# Fitting a nanobody to the sheet face of Cas2

One face of the CRISPR-associated endoribonuclease Cas2, from an unclassified Helicobacter, offers hydrophobic side chains on its beta strands, bordered by arginines and a helix carrying glutamates. Our starting nanobody covers this surface with its three CDR loops and part of its framework.

The target sequence: MRILVMFDLPTNTKAERKKAARFRKELQNLGFFMIQYSVYVRVVRGNERQQSVANKVKAHLPPKGSVRMLTITEKQYENMDILIGEPKSKSEKITGEQLLFEF

The starting nanobody: EVQLVESGGGVVQPGGSLRLSCAASGFTFSDGQAYWYRQAAGIERELIASIDSDGDTDYADSVKGRFTISRDNSENTMYLQMNSLRAEDTGLYYCVKTRLIDPDTGRAEEVWGQGTLVTVSS

Modelled complex:
């Protein structure tokens, strides 16, 4: 399973930008990584681990904005269509084309 | 030249053991998550074991108690110890590691190995 966290946070003031950066850091501390701007994902194995991680995300929410969380299967994540552009940014600088080819 | 290279696959009898290795080059294992997947012929790829940055491990029910994931950050290597092997464990085994690209945002990518074949047959 994978937990996806997607958000849209206010960044108009210095204080708002600091809080947004703090939330991104908290997600990283919880083992998430960014796949797109404001879209973070983590692998979890089993319902107990999923619930534990989900509760920790809820404990570190920013005060304002939108935060959405969804758990998907490995098959659903693997079948994600990359319809335009960015996935190749990591692959273009690394042997990522071979990685995509190997699937 | 970021790579993961699996080794240790082979032919083994039911009840036997194998130890798979996954060596990273061009980046370190000490950050992010690492996993083992397997794929049998005609079946969708299965996530069978994971280890996170804190060393916490999780397993698929099909391998729990028989397989052990571990890593050695000083050798930049992850392992899968497979005991009590069964015919249904036959397949191509892939290691996967998250590689941090931007520490400020946490942007990362998944690096995949080529796979190592495990065949369990008498």

Every structure and outcome here is a computed prediction, untested by experiment. Each step makes one or more swaps in the incumbent, the best design so far. Numbering runs sequentially along each chain, without an antibody scheme, and residues belong to the nanobody unless marked as the target's.

## CDR3 and the target's strands

We begin with R99S, replacing a CDR3 arginine that has no consistent contact with Cas2. Relative to the incumbent, it makes the nanobody a much poorer predicted binder. The variant cannot be placed reliably, and the contacts don't explain why. Perhaps Arg99 supports the loop's shape.

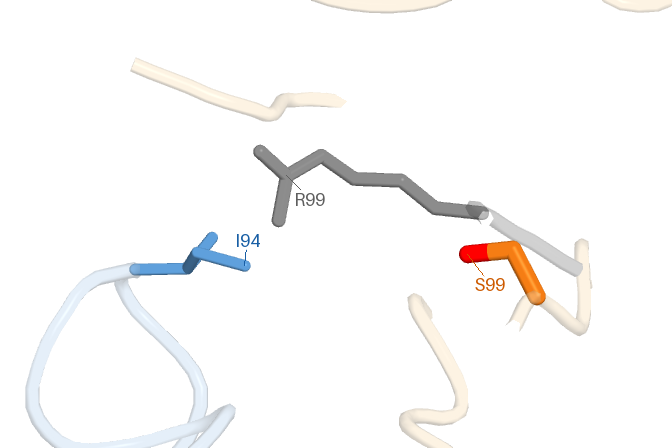
R99S near target Ile94, with the old side chain gray, the new one orange and the target blue. These views use one predicted model apiece and draw its polar contacts as dashes; the text goes by what most predictions agree on, which may be fewer bonds.

Next come D58N, P103L and E110D. Asp58 in CDR2 forms a salt bridge with target Arg49, Pro103 grazes target Gln28, and Glu110 pairs with target Arg2. When these swaps are modeled, the complex is greatly destabilized, with no dependable pose. Disturbing both salt bridges is a plausible cause.

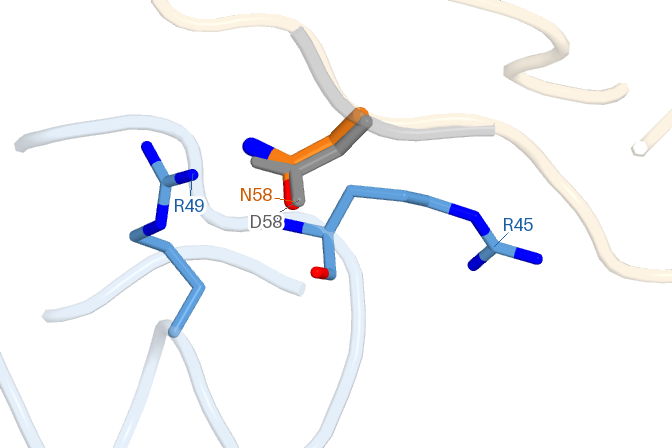
D58N beside target Arg45 and Arg49.

T105I, R107G and E110N all fall in CDR3. Thr105 and Arg107 rest against target Met34, while Glu110 meets target Arg2 and Phe33. Together the swaps sharply weaken the predicted association. The binding geometry becomes uncertain, possibly through a lost charge pair or a floppier loop.

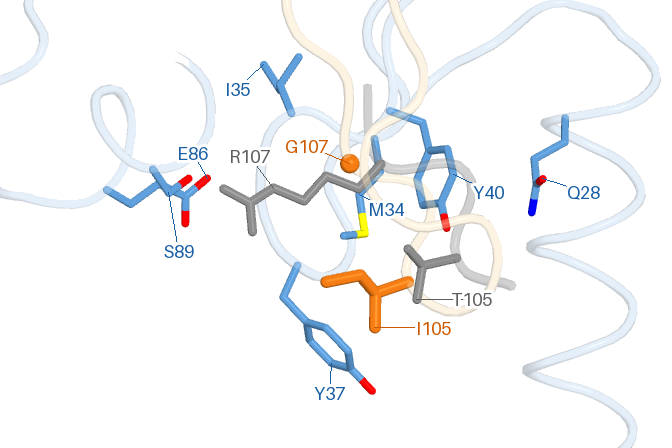
T105I and R107G around target Gln28, Met34 and Tyr40.

Another step combines R107L, E109I and E110N. Glu109 only brushes target Ser91, while its neighbor Glu110 holds target Arg2 and Arg107 touches target Met34. In the model, this variant looks like a much worse binder than the incumbent. No clear pose emerges. Losing the Glu110 salt bridge may contribute, though the swaps can't be separated.

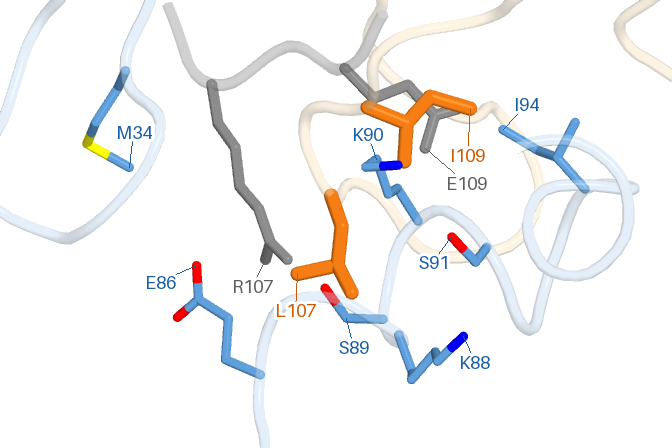
R107L and E109I near target Met34, Lys88 and Ser91.

## CDR2 and the CDR3 backbone

S50T adds a methyl group to a CDR2 serine that skims target Arg45. Introduced into this nanobody, it is a large improvement for predicted binding, and the variant becomes the incumbent. Thr50 itself only grazes target Val43 and Arg45, but the pose shifts: in the framework, Tyr37 now presses against target Glu74, and Leu47 against target Arg45. The benefit probably comes from this reseating.

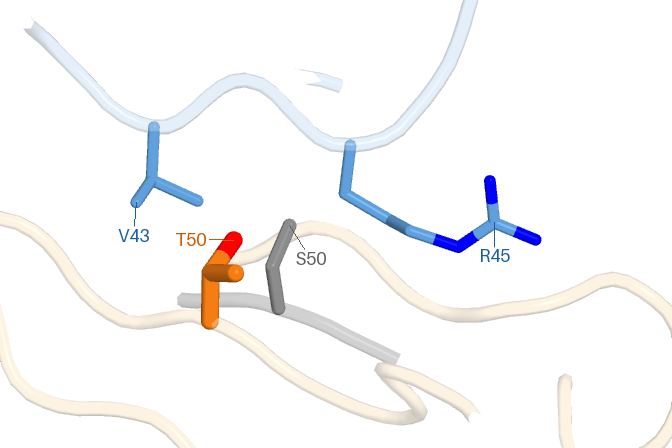
S50T beside target Val43 and Arg45.

With Thr50 in place, we try D58E, A108K and E109Y. Asp58 pairs with target Arg49, Ala108 lies on target Phe33 and shares a backbone hydrogen bond with target Met34, and Glu109 skims target Lys88 and Ser89. The variant's computed binding badly underperforms the incumbent's. Its placement is unresolved, and the larger side chains may not fit.

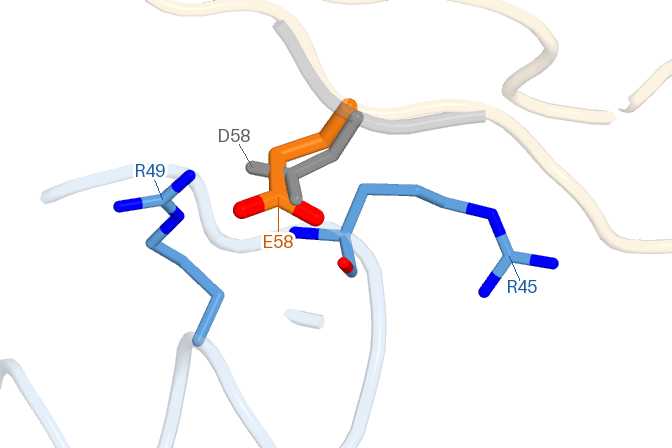
D58E with target Arg45 and Arg49.

G106D replaces a glycine whose backbone hydrogen-bonds to that of target Met34. The swap is predicted to make the nanobody a far poorer binder, without a trustworthy pose. Glycine permits backbone angles that other residues resist, and this turn may need them.

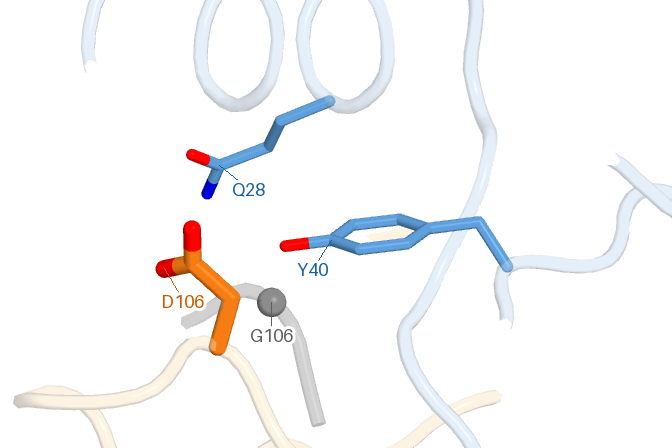
G106D near target Gln28 and Tyr40.

D52Y, T57V and T98L span both loops. Asp52 forms a salt bridge with target Arg42, Thr57 brushes target Arg49, and Thr98 sits against target Phe33. When they are modeled, the complex is strongly destabilized. Tyr52 lies against target Arg42 and Arg49 and hydrogen-bonds to the target's Arg45 backbone, while Val57 and Leu98 keep the old contacts. The pose shifts, moving a hydrogen bond from CDR1's Gln33 off target Val43 and onto target Gly31. The ring's new contacts may not repay the lost charge pair and the displacement.

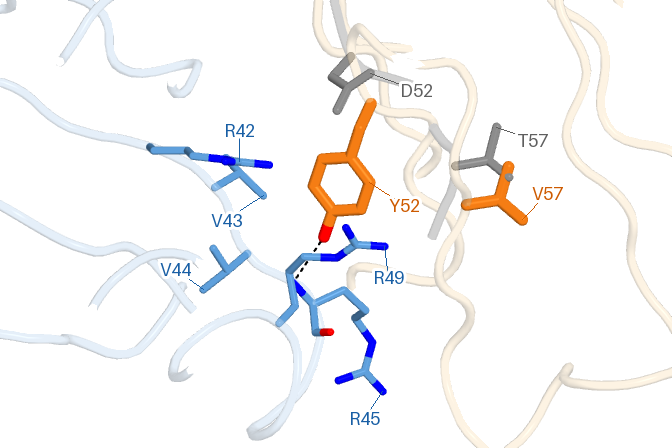
D52Y and T57V among target Arg42, Arg45 and Arg49.

E110D shortens the acid that reaches target Arg2 and lies across target Phe33. Relative to the incumbent, it greatly weakens the modeled association. No reliable pose remains. Since the charge is unchanged, reach appears to matter.

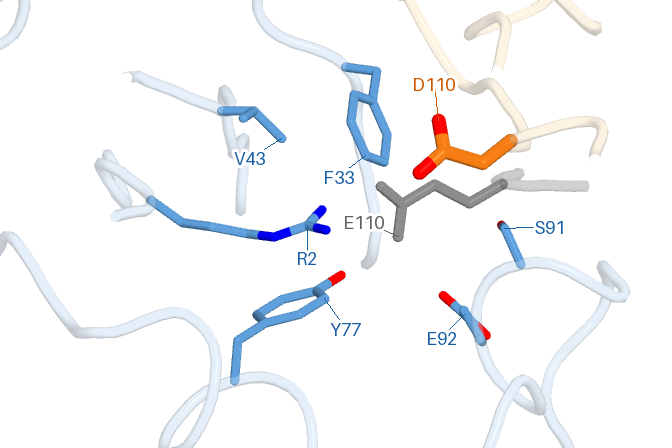
E110D near target Arg2 and Phe33.

## Around target Phe33 and Met34

Y59N, L100I and A108G arrive together. Tyr59 grazes target Arg45, Leu100 has no lasting contact, and Ala108 engages target Phe33 and Met34. This variant looks like a better predicted binder, and it becomes the incumbent. Gly108 keeps the backbone bond to target Met34 but gives up target Phe33, which Ile100 now touches. Asn59 stays peripheral, Leu47 gains contact with target Val43, and the hydrogen bond to target Gln28 passes from Thr105's backbone to Pro103's. CDR3 may settle more comfortably, but no single swap can claim the credit.

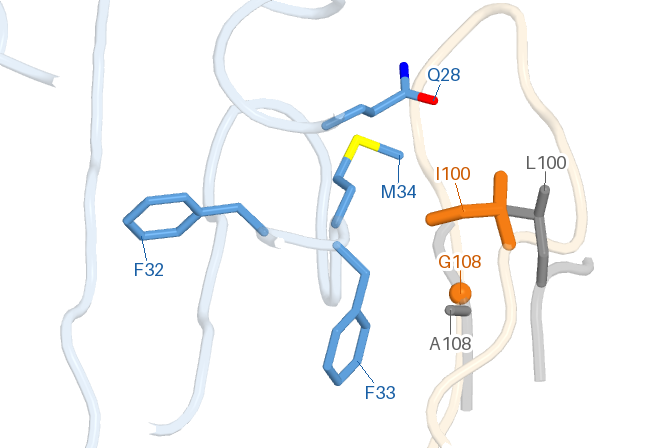
A108G and L100I around target Phe33 and Met34.

From there, N59Y restores tyrosine at a position skimming target Arg45, while T98V and R107Y replace residues resting on target Phe33 and Met34, respectively. The combination is an improvement for computed binding and is carried forward. All three positions keep their partners. Ile100 eases off target Phe33, and Thr105 takes back the bond to target Gln28. Valine and tyrosine plausibly suit this greasy patch better than threonine and arginine, though neither is tested alone.

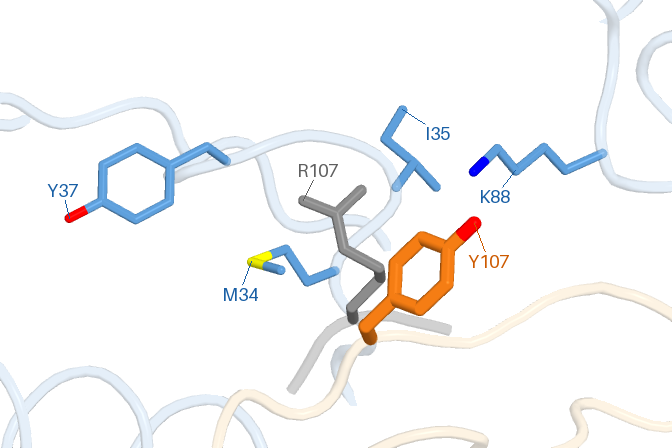
R107Y near target Met34, Ile35 and Tyr37.

## The target's arginines

Y59A removes the ring from a residue that lightly touches target Arg45. The variant's predicted binding roughly parallels the incumbent's, so Tyr59 stays. Alanine makes the same glancing contact, suggesting that the ring adds little.

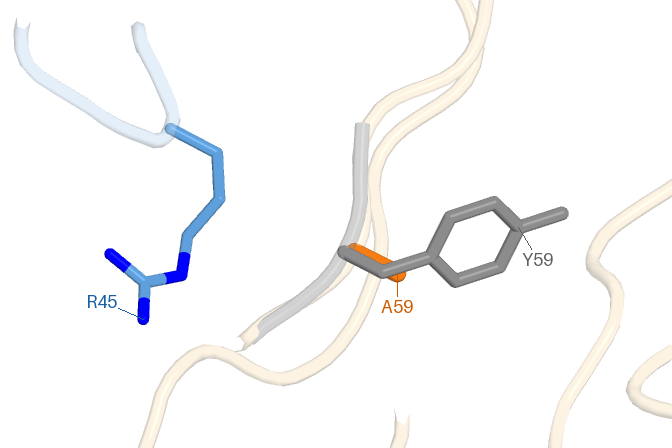
Y59A beside target Arg45.

D58G removes a side chain that nestles against target Arg45 and Arg49 and forms a salt bridge with the latter. It makes the nanobody a much poorer binder in the model. Gly58 merely grazes target Arg45, and Gln33 loses its packing against target Arg42 and Val43. The aspartate seems to anchor more than its immediate surroundings.

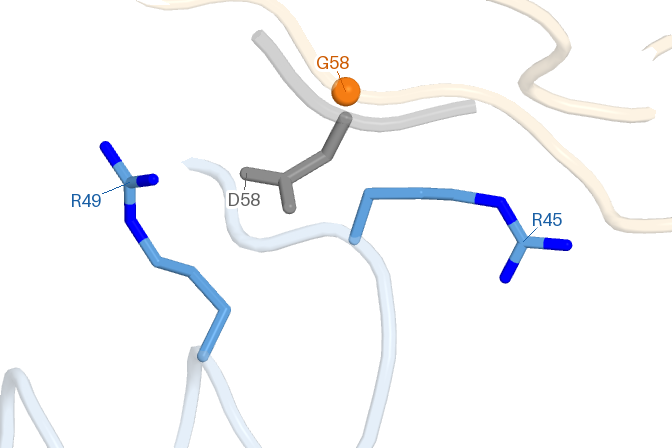
D58G with target Arg45 and Arg49.

E110N, now alone, puts a shorter, neutral amide where glutamate meets target Arg2 and Phe33. The modeled complex is heavily destabilized. Asn110 makes only faint contact with target Arg2, Phe33, Tyr77 and Glu92, so the lost salt bridge and packing are the likely cost.

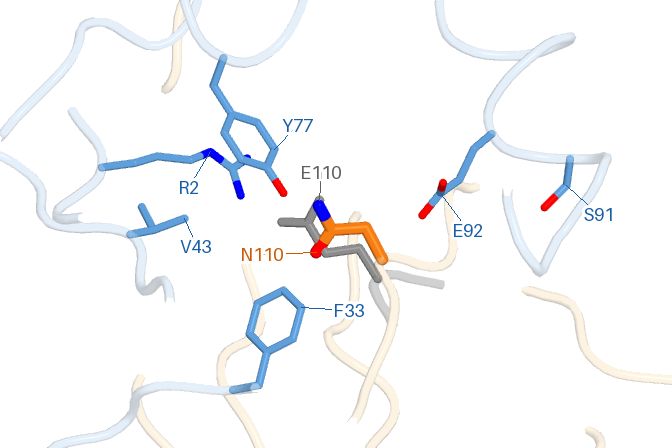
E110N among target Arg2, Phe33, Tyr77 and Glu92.

D56S, T57E and E110R rearrange the charges. Asp56 pairs with target Arg49, which Thr57 brushes, and Glu110 pairs with target Arg2. Relative to the incumbent, the swaps severely weaken the predicted association. Ser56 and Glu57 hardly reach target Arg49, though Asp52 picks it up. Arg110 forms salt bridges with target Glu78 and Glu92 but sits against the positive target Arg2. That repulsion and the lost pairings probably outweigh the gains.

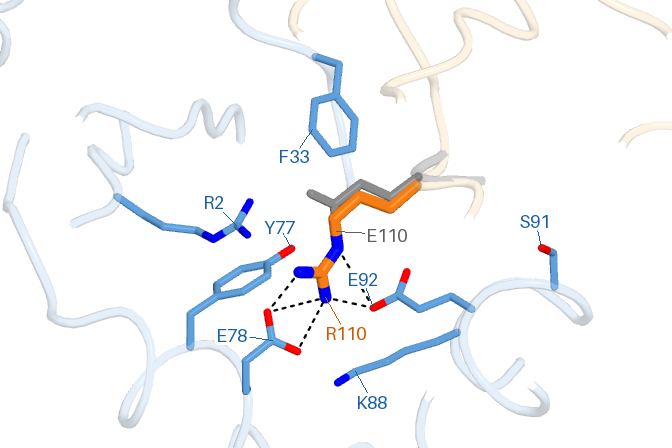
E110R among target Arg2, Tyr77, Glu78 and Glu92.

## The tip of CDR3

T50S, T105I and E109L come next. Thr50 skims target Val43 and Arg45, and Glu109 skims target Phe33 and Lys88. Thr105 rests on target Met34 while its backbone hydrogen-bonds to target Gln28 and Tyr40. The variant looks like a far worse predicted binder and has no well-defined pose. Undoing the helpful S50T is one suspect, and altering the loop tip is another.

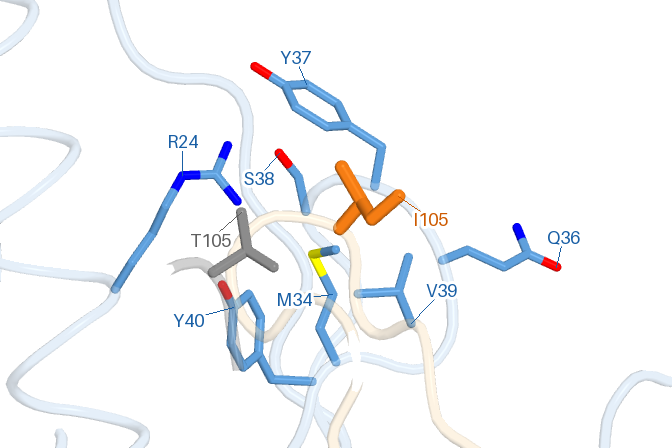
T105I near target Met34 and Tyr40.

D58Y, I100W and T105Y introduce aromatic rings. Asp58 pairs with target Arg49, Ile100 grazes target Phe33, and Thr105 lies against target Met34. The set is a major setback for predicted binding. The nanobody cannot be positioned with confidence. Losing Asp58 was already costly alone, and the extra bulk may add crowding.

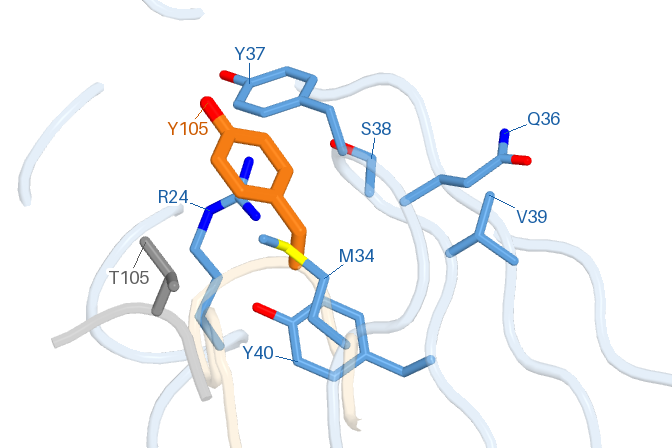
T105Y near target Met34, Tyr37 and Tyr40.

## What this face of Cas2 wants

The best design carries S50T, T98V, L100I, R107Y and A108G. It is predicted to bind far better than the starting nanobody, with a confidently modeled interface.

Its sequence: EVQLVESGGGVVQPGGSLRLSCAASGFTFSDGQAYWYRQAAGIERELIATIDSDGDTDYADSVKGRFTISRDNSENTMYLQMNSLRAEDTGLYYCVKVRIIDPDTGYGEEVWGQGTLVTVSS

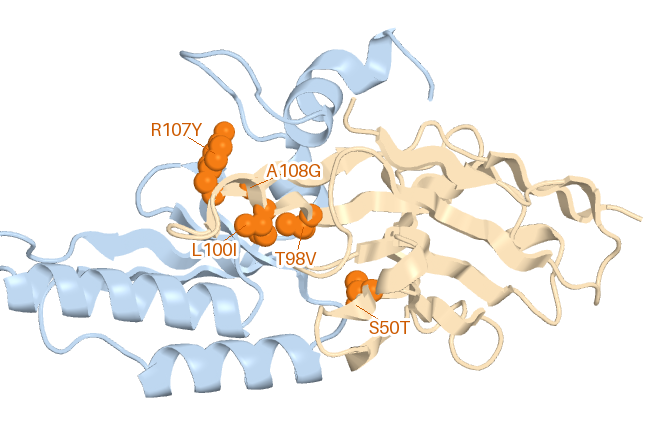
The final complex, with Cas2 pale blue, the nanobody pale orange and side chains that differ from the start as orange spheres.

The predictions favor acids placed precisely against the target's arginines: Glu110 for target Arg2, Asp52 for target Arg42, and Asp56 and Asp58 for target Arg49. Single swaps support Asp58 and Glu110 most directly, and position 110 appears to need glutamate's length as well as its charge.

Over target Phe33 and Met34, they favor a CDR3 combining Val98, Ile100, Thr105 and Tyr107 with glycines at 106 and 108, whose backbones bond to the target strand. Around target Val43, Arg45 and Glu74, the contacts come from Gln33, Tyr35, Tyr37 and Leu47, and threonine at 50 seems to help seat that face. Position 59 tolerates a small side chain.

The predictions argue against removing the paired acids, shortening Glu110, putting aspartate at 106 or trading Arg99 for serine, however idle that arginine looks. Bulky residues at 52, 58 and 108, and replacements for Thr105, also fare poorly, though they appear only alongside other swaps.